The target is a DUF1934 domain-containing protein from Youngiibacter: MGKATIYIINKKPDEEPIEVVYKGSYSEGKEHSVVEYDESDLTGMEGIRTRINIYPDHMEIVRTGNLNARLKFKEGYIDSILYKMQYGTIAMEVSTEKLDIRKVENGYDILVRYDLEVKGDYKDKNDMSIRIVKS

The starting binder is a nanobody: QVQLQESGGGLVQPGGSLRLSCAASGSLFFINTIGWYRQAPGKQREQVATITNDGRTNYADSVKGRFTISRDNAKNTVYLQMNSLKPEDTAVYYCNARMQLGGPFSIDSWGQGTQVTVSS

Computed backbone of the complex, before any changes:
Amino acid sequence: MGKATIYIINKKPDEEPIEVVYKGSYSEGKEHSVVEYDESDLTGMEGIRTRINIYPDHMEIVRTGNLNARLKFKEGYIDSILYKMQYGTIAMEVSTEKLDIRKVENGYDILVRYDLEVKGDYKDKNDMSIRIVKS
Amino acid sequence: QVQLQESGGGLVQPGGSLRLSCAASGSLFFINTIGWYRQAPGKQREQVATITNDGRTNYADSVKGRFTISRDNAKNTVYLQMNSLKPEDTAVYYCNARMQLGGPFSIDSWGQGTQVTVSS
Repeated sequence: MGKATIYIINKKPDEEPIEVVYKGSYSEGKEHSVVEYDESDLTGMEGIRTRINIYPDHMEIVRTGNLNARLKFKEGYIDSILYKMQYGTIAMEVSTEKLDIRKVENGYDILVRYDLEVKGDYKDKNDMSIRIVKS
Repeated sequence: QVQLQESGGGLVQPGGSLRLSCAASGSLFFINTIGWYRQAPGKQREQVATITNDGRTNYADSVKGRFTISRDNAKNTVYLQMNSLKPEDTAVYYCNARMQLGGPFSIDSWGQGTQVTVSS
């Protein structure tokens, strides 16, 4: 397990981008890489650990602790997920329109265009970038 | 599933006051951070004030000391008291309910907006 810095920017239409930066760990396996970091009070997410599993053509974001969820991003894929929180559970769909995963010299550059939907109630569009920099 | 209805906008002279209300319906209102945002013609929407489920507040520098956000969980309503209004406060004011899902992930519900016009 090495050290990494994880930069995440997410943008919804007509809104300012949200940028967060994490210090975490990484490991590389034969078929995928793993990045892990703790969420913090600064993002309102104390007590949550996040793991990103990075494959050549898809990635998974797994959250555990005070919030539990597993999201799969794969181009053309619709993921039906449960976001389990201390005070309730939300059923959602995450649809990946575009996904570009690039392994670079010192980590990864990942671009994701996705829609997030709660059936009958909520839908938005998102452009997310994830840059992973090995230390 | 939070639906939001703003009210209380209108025309007011500089130095005057207005109180905006944001009535929410649906489940889980009490877990959302509620915020007021505003957008003037040709400008980007900007955050004005937010209040968390446990009552912590945040204000844009341009409104500190003049605006007060509060919430009444029994009525599922959030208020924005706007005092000492200036022509620069003229905008459509939107209520937002934000549920944090981790990192930059969130669910956002928006109201339709209410016009505030400050003119002499």

The site is built largely from target strands. It offers hydrophobic side chains such as Leu71, Phe73, Tyr83 and Met92, alongside charged ones such as Glu39, Arg63 and Asp121. The nanobody engages it mainly through residues 98 to 108 of its third binding loop, CDR3. Numbering runs sequentially along each chain and follows no antibody scheme.

Nothing here comes from an experiment: structures and effects on binding are all computed predictions. Each round edits the reference, meaning the best binder so far, and is compared with it.

Q: What happens with arginine in place of Gly103 and methionine in place of Ile107? The glycine's backbone hydrogen-bonds to target Glu39, and the isoleucine rests against target Tyr122.

A: Predicted affinity falls sharply, and the starting design remains the reference. The model cannot place this binder reliably, so there are no new contacts to read. Arginine may be too large for the glycine's space, though either edit could be responsible.

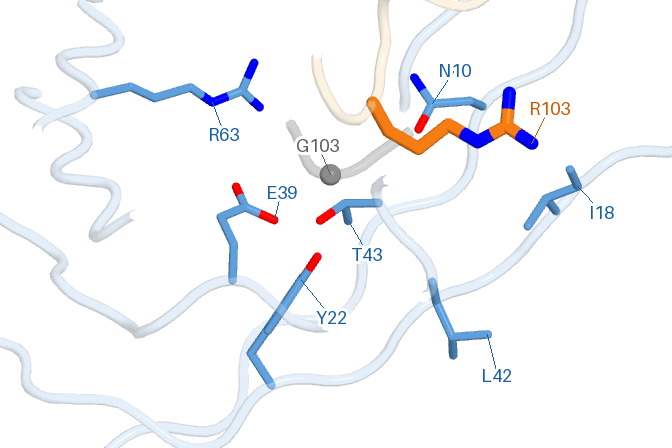
Arginine in place of Gly103 near target Tyr22, Glu39 and Arg63, with the old side chain gray, the new one orange and target residues blue. Dashes in these pictures mark polar contacts in a single prediction; some don't hold up in repeat predictions, and the text doesn't count them.

Q: What about leucine in place of both Gly103 and Phe105? The glycine bonds to target Glu39, while the phenylalanine sits among target Ile61, Leu71, Phe73 and Met128.

A: The modelled interaction gets weaker, and both edits are dropped. The binding arrangement is uncertain. Leucine keeps position 105 hydrophobic but adds bulk at 103, so crowding is one possible cause.

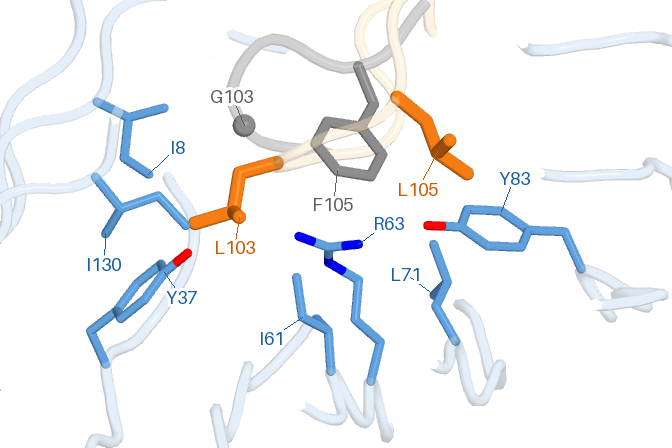
Leucine in place of Gly103 and Phe105, near target Ile61, Arg63 and Leu71.

Q: Suppose we put phenylalanine in place of Pro104 and asparagine in place of Ile107? The proline lies on target Ile8, Asn10 and Ile18, and the isoleucine on target Tyr122.

A: Predicted affinity falls, so the reference stands. No dependable structure emerges. Removing proline may loosen the loop, and polar asparagine may be a poor substitute for a hydrophobic contact.

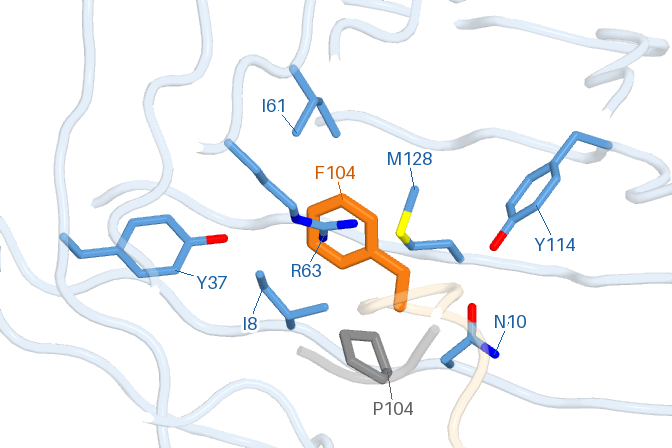
Phenylalanine in place of Pro104, near target Ile8, Asn10 and Tyr37.

Q: How does the binder fare with serine in place of Gly103 and methionine in place of Phe105? Again, the old residues supply the backbone bond to target Glu39 and the contact with the hydrophobic patch around target Leu71.

A: Predicted affinity rises, and this design becomes the reference. Ser103 keeps the backbone bond and adds a hydrogen bond to target Thr43. Met105 settles against target Leu71 and Tyr114, and binder Asp108 is no longer close to the like charge of target Asp124. Serine is probably small enough to fit, and flexible methionine may adapt to the patch, but neither can take sole credit.

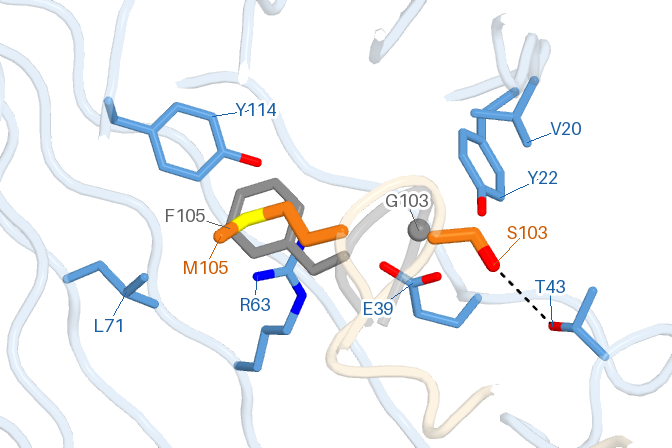
Serine in place of Gly103 and methionine in place of Phe105, with target Glu39, Thr43, Leu71 and Tyr114.

Q: What follows from tyrosine in place of Phe29, tryptophan in place of Leu101 and aspartate in place of Gly102? Phe29, in CDR1, has no steady partner. Leu101 touches target Tyr83 and Met92, with backbone bonds to Arg63 and Tyr83, and the Gly102 backbone also bonds to target Arg63.

A: The modelled interaction gets much weaker, and the edits are discarded. The binder has no trustworthy placement. Enlarging neighbouring residues may disturb this closely bonded stretch of backbone.

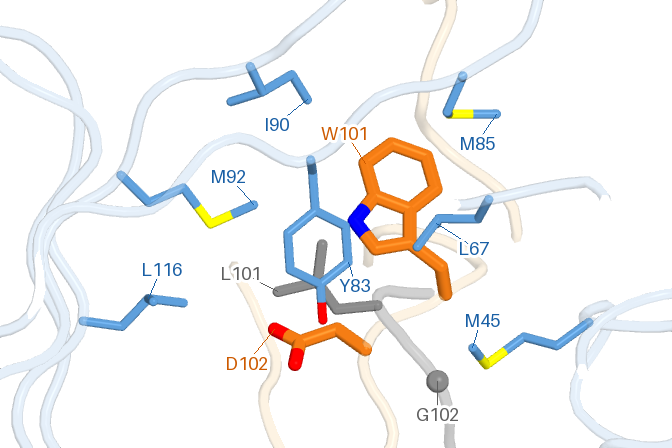
Tryptophan in place of Leu101 and aspartate in place of Gly102, near target Met45, Tyr83 and Met92.

Q: What about aspartate in place of Gln100, glycine in place of Ser103 and tyrosine in place of Ser109? Gln100 leans on target Thr43 and Met45, Ser103 bonds to target Glu39 and Thr43, and Ser109 makes no lasting contact.

A: The modelled interaction gets stronger, and all three edits enter the reference. Tyr109 hydrogen-bonds to target Asp121 and lies against both it and Tyr122. Asp100 still touches target Met45, while the Gly103 backbone bonds to target Tyr22 and Glu39. The tyrosine's new contacts plausibly contribute, although this round cannot separate the edits.

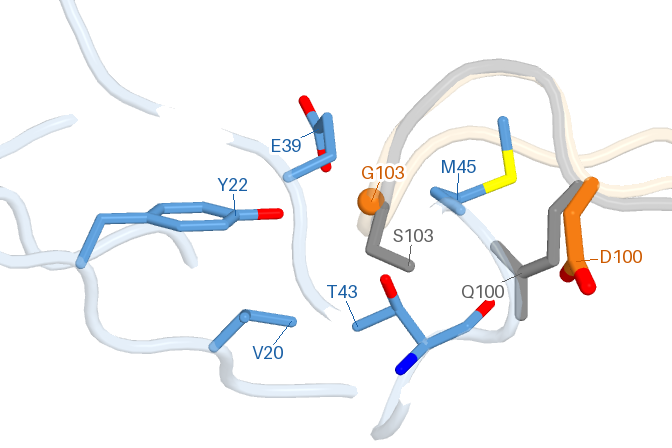
Glycine in place of Ser103 and aspartate in place of Gln100, with target Tyr22, Glu39, Thr43 and Met45.

Q: What do we get with phenylalanine in place of Leu101, threonine in place of Asp108 and lysine in place of Tyr109? Leu101 meets target Tyr83 and Met92. Asp108 touches target Lys12, sits near the like-charged Glu15 and has a backbone bond to Tyr122. Tyr109 covers target Asp121 and Tyr122.

A: Predicted affinity falls steeply, leaving the reference unchanged. Yet the contacts look attractive: Phe101 adds target Met85 and Ile90, Thr108 hydrogen-bonds to target Glu15, and Lys109 forms a salt bridge with target Asp121. Against that, binder Met99 loses target Met85, and position 109 loses target Tyr122. The lost packing may outweigh the gains.

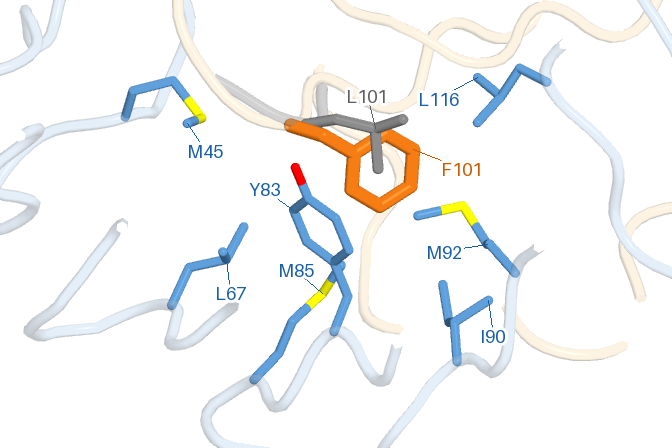
Phenylalanine in place of Leu101, among target Tyr83, Met85, Ile90 and Met92.

Q: What if we put phenylalanine in place of Met105 and serine in place of Tyr109, as in the starting design? Met105 now touches target Leu71, Phe73 and Tyr114, and Tyr109 engages target Asp121 and Tyr122.

A: A large fall in predicted affinity follows, and neither edit is kept. Phe105 reaches further, to target Ile61, Arg63 and Met128, and Ser109 bonds to target Tyr122 but leaves Asp121. Binder Met99, Asp100 and Gly103 lose target Met85, Met45 and Tyr22, respectively. The rigid ring may gain its contacts by displacing the rest of the loop, though losing the tyrosine could also matter.

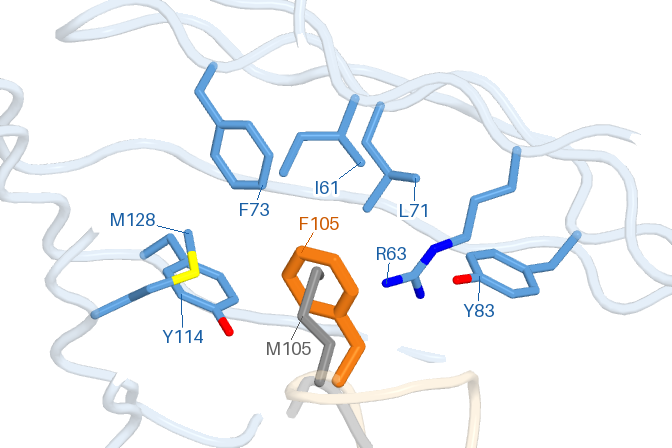
Phenylalanine in place of Met105, among target Leu71, Phe73, Tyr114 and Met128.

Q: What does tryptophan in place of Leu101 do alone? The leucine side chain nestles against target Tyr83 and Met92.

A: The modelled interaction gets weaker, so leucine stays. Trp101 keeps those partners and adds target Leu71 and Leu116. However, binder Gly102 loses its backbone bond to target Arg63, and Gly103 its bonds to target Tyr22 and Glu39. The large ring seems to buy extra packing by shifting the glycines out of position.

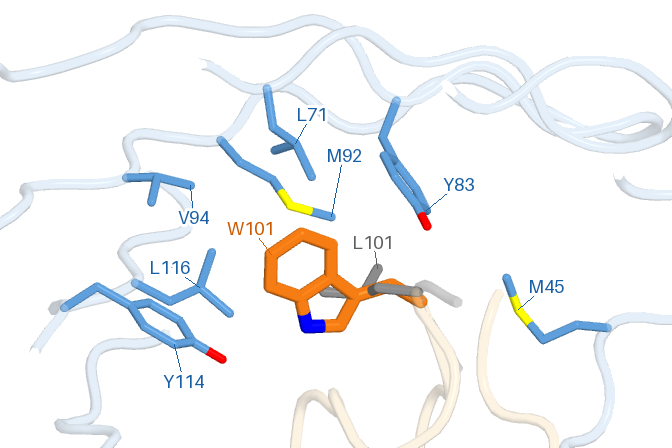
Tryptophan in place of Leu101, with target Leu71, Tyr83, Met92 and Leu116.

Q: And proline in place of Ile107, the residue resting on target Tyr122?

A: Predicted affinity falls a long way, and the edit is rejected. The model finds no convincing arrangement. Proline restricts the backbone, which may matter because the binder's flanking Ser106 and Asp108 use theirs to bond to target Lys12 and Tyr122.

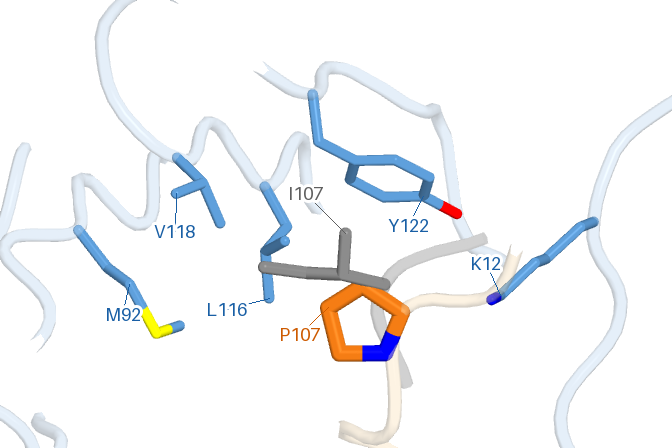
Proline in place of Ile107, near target Lys12, Val118 and Tyr122.

Q: How about valine in place of Ile107, at that same contact with target Tyr122?

A: Predicted affinity is about level, and the reference keeps isoleucine. Val107 holds on to target Tyr122 and also meets Met92. Both side chains are hydrophobic and branch next to the backbone, so they probably support the same loop shape.

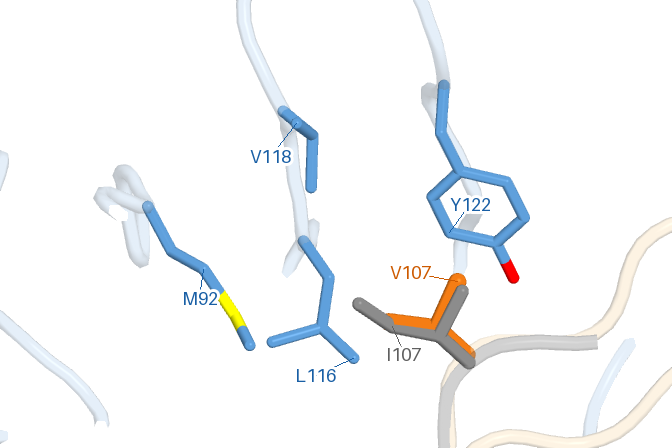
Valine in place of Ile107, beside target Met92 and Tyr122.

Q: What comes of valine in place of Gly102 and phenylalanine in place of Met105? The glycine's backbone bonds to target Arg63, and the methionine touches target Leu71, Phe73 and Tyr114.

A: The modelled interaction gets far weaker, and the reference holds. Val102 touches target Leu71 and Tyr83, and its backbone bond switches from Arg63 to Tyr83. Phe105 meets target Tyr114 and Met128. Binder Gly103 loses its bonds to target Tyr22 and Glu39, and Met99 leaves target Met85. Bulk from either edit, or both, appears to reseat the loop.

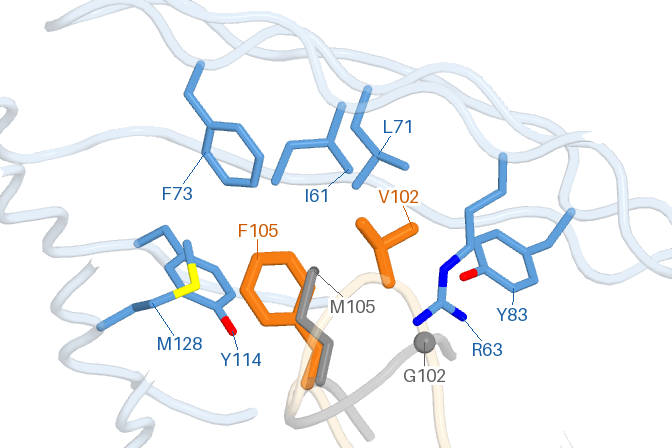
Valine in place of Gly102 and phenylalanine in place of Met105, with target Arg63, Leu71, Tyr83 and Tyr114.

Q: What is the effect of leucine in place of Tyr109? The tyrosine lies against target Asp121 and Tyr122 and hydrogen-bonds to the aspartate.

A: Predicted affinity falls, and tyrosine is retained. Leu109 still touches target Tyr122 but no longer engages Asp121. This single edit suggests that hydrophobic contact is only part of the job, and that tyrosine suits the spot by combining a broad ring with a hydrogen-bonding group.

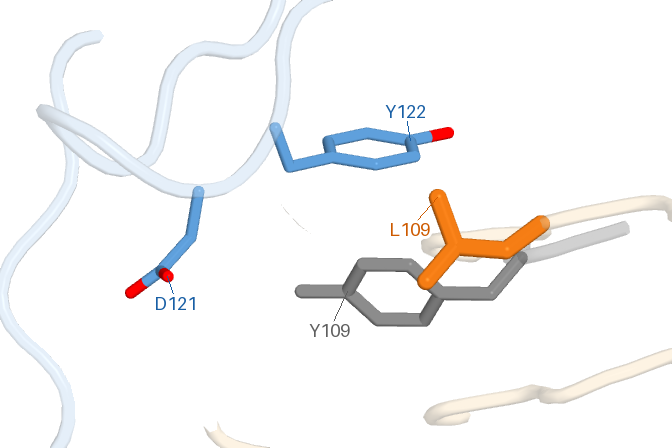
Leucine in place of Tyr109, beside target Asp121 and Tyr122.

Q: Suppose we try isoleucine in place of Arg98, leucine in place of Gly102 and lysine in place of Tyr109? Arg98 only grazes target Glu15 and Ile18, Gly102 bonds to target Arg63, and Tyr109 engages target Asp121 and Tyr122.

A: The result is a much weaker modelled interaction, and nothing carries forward. The complex is too uncertain to interpret. Crowding at 102 would fit the aspartate and valine rounds, but all of these include other edits.

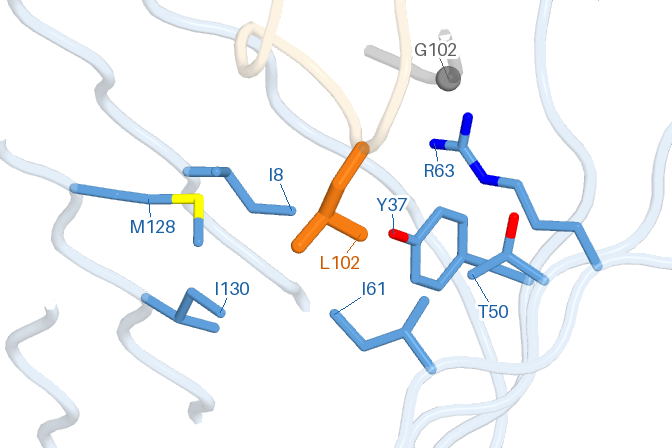
Leucine in place of Gly102, near target Tyr37, Ile61 and Arg63.

Q: What about aspartate in place of Gly103, tryptophan in place of Ile107 and glutamate in place of Asp108? Gly103 bonds to target Tyr22 and Glu39, Ile107 and Asp108 both meet target Tyr122, and Asp108 also lies by target Lys12 and Glu15.

A: Predicted affinity falls heavily, and the edits are set aside. No reliable binding geometry appears. Aspartate could be repelled by target Glu39, and tryptophan could overfill its space, but neither idea is tested alone.

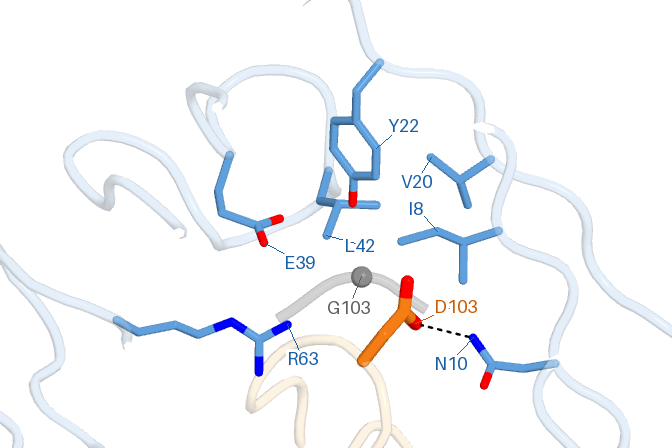
Aspartate in place of Gly103, near target Tyr22, Glu39 and Arg63.

Q: What happens with serine in place of Phe29, which has no consistent contact with the target?

A: Predicted affinity rises, and the edit joins the reference. Ser29 just brushes target Tyr87. Elsewhere, binder Gln1 gains a hydrogen bond to the backbone of target Gly120, while binder Glu46 comes near the like-charged target Glu16. These contacts do not clearly explain the gain, which may be indirect.

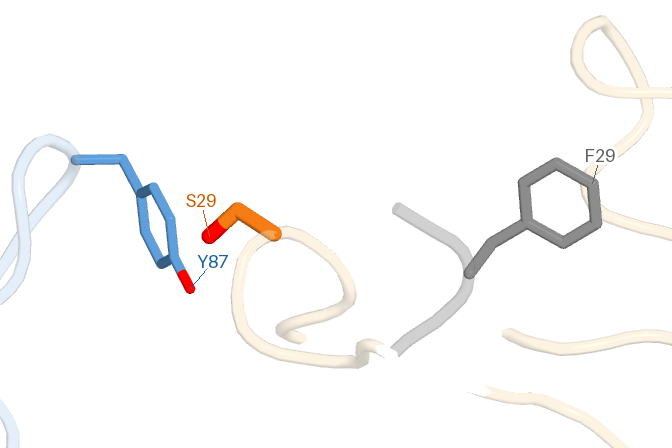
Serine in place of Phe29 near target Tyr87, with the old binder laid onto the new pose.

That design is the best overall, with predicted affinity far above the start and a confidently modelled interface. It carries serine in place of Phe29, aspartate in place of Gln100, methionine in place of Phe105 and tyrosine in place of Ser109.

Its sequence is: QVQLQESGGGLVQPGGSLRLSCAASGSLSFINTIGWYRQAPGKQREQVATITNDGRTNYADSVKGRFTISRDNAKNTVYLQMNSLKPEDTAVYYCNARMDLGGPMSIDYWGQGTQVTVSS

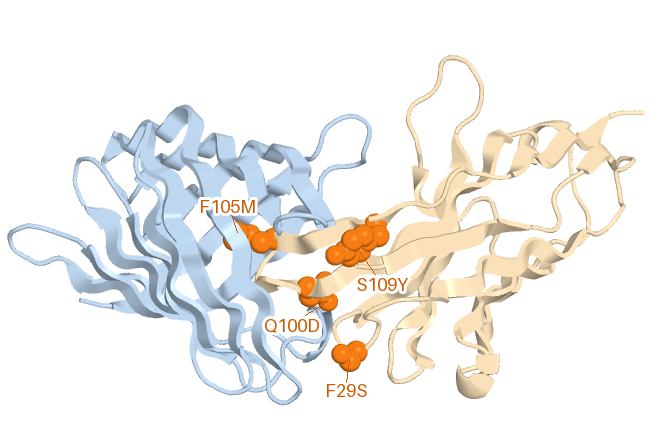
The whole final complex, with the target pale blue, the binder pale orange and the side chains that differ from the start as orange spheres.

What, then, does this target want? The predictions favor a CDR3 that combines backbone hydrogen bonds with moderately sized hydrophobic side chains. Binder Leu101, Gly102 and Gly103 form backbone bonds to target Tyr83, Arg63, Tyr22 and Glu39. Glycine is favored at 102, and glycine or serine at 103. Around them, binder Met99, Leu101, Pro104 and Met105 cover hydrophobic parts of the target's strands, helped by Phe30 from CDR1. Near target Asp121 and Tyr122, the predictions favor isoleucine or valine at binder position 107 and tyrosine at 109. At position 29, they prefer serine to phenylalanine.

Single edits argue against tryptophan at 101, proline at 107 and leucine at 109. Combined edits argue, less firmly, against any side chain at 102, large or charged ones at 103, and phenylalanine at 101, 104 or 105. Above all, the predictions favor keeping the loop's backbone bonds over gaining contacts with a bigger side chain.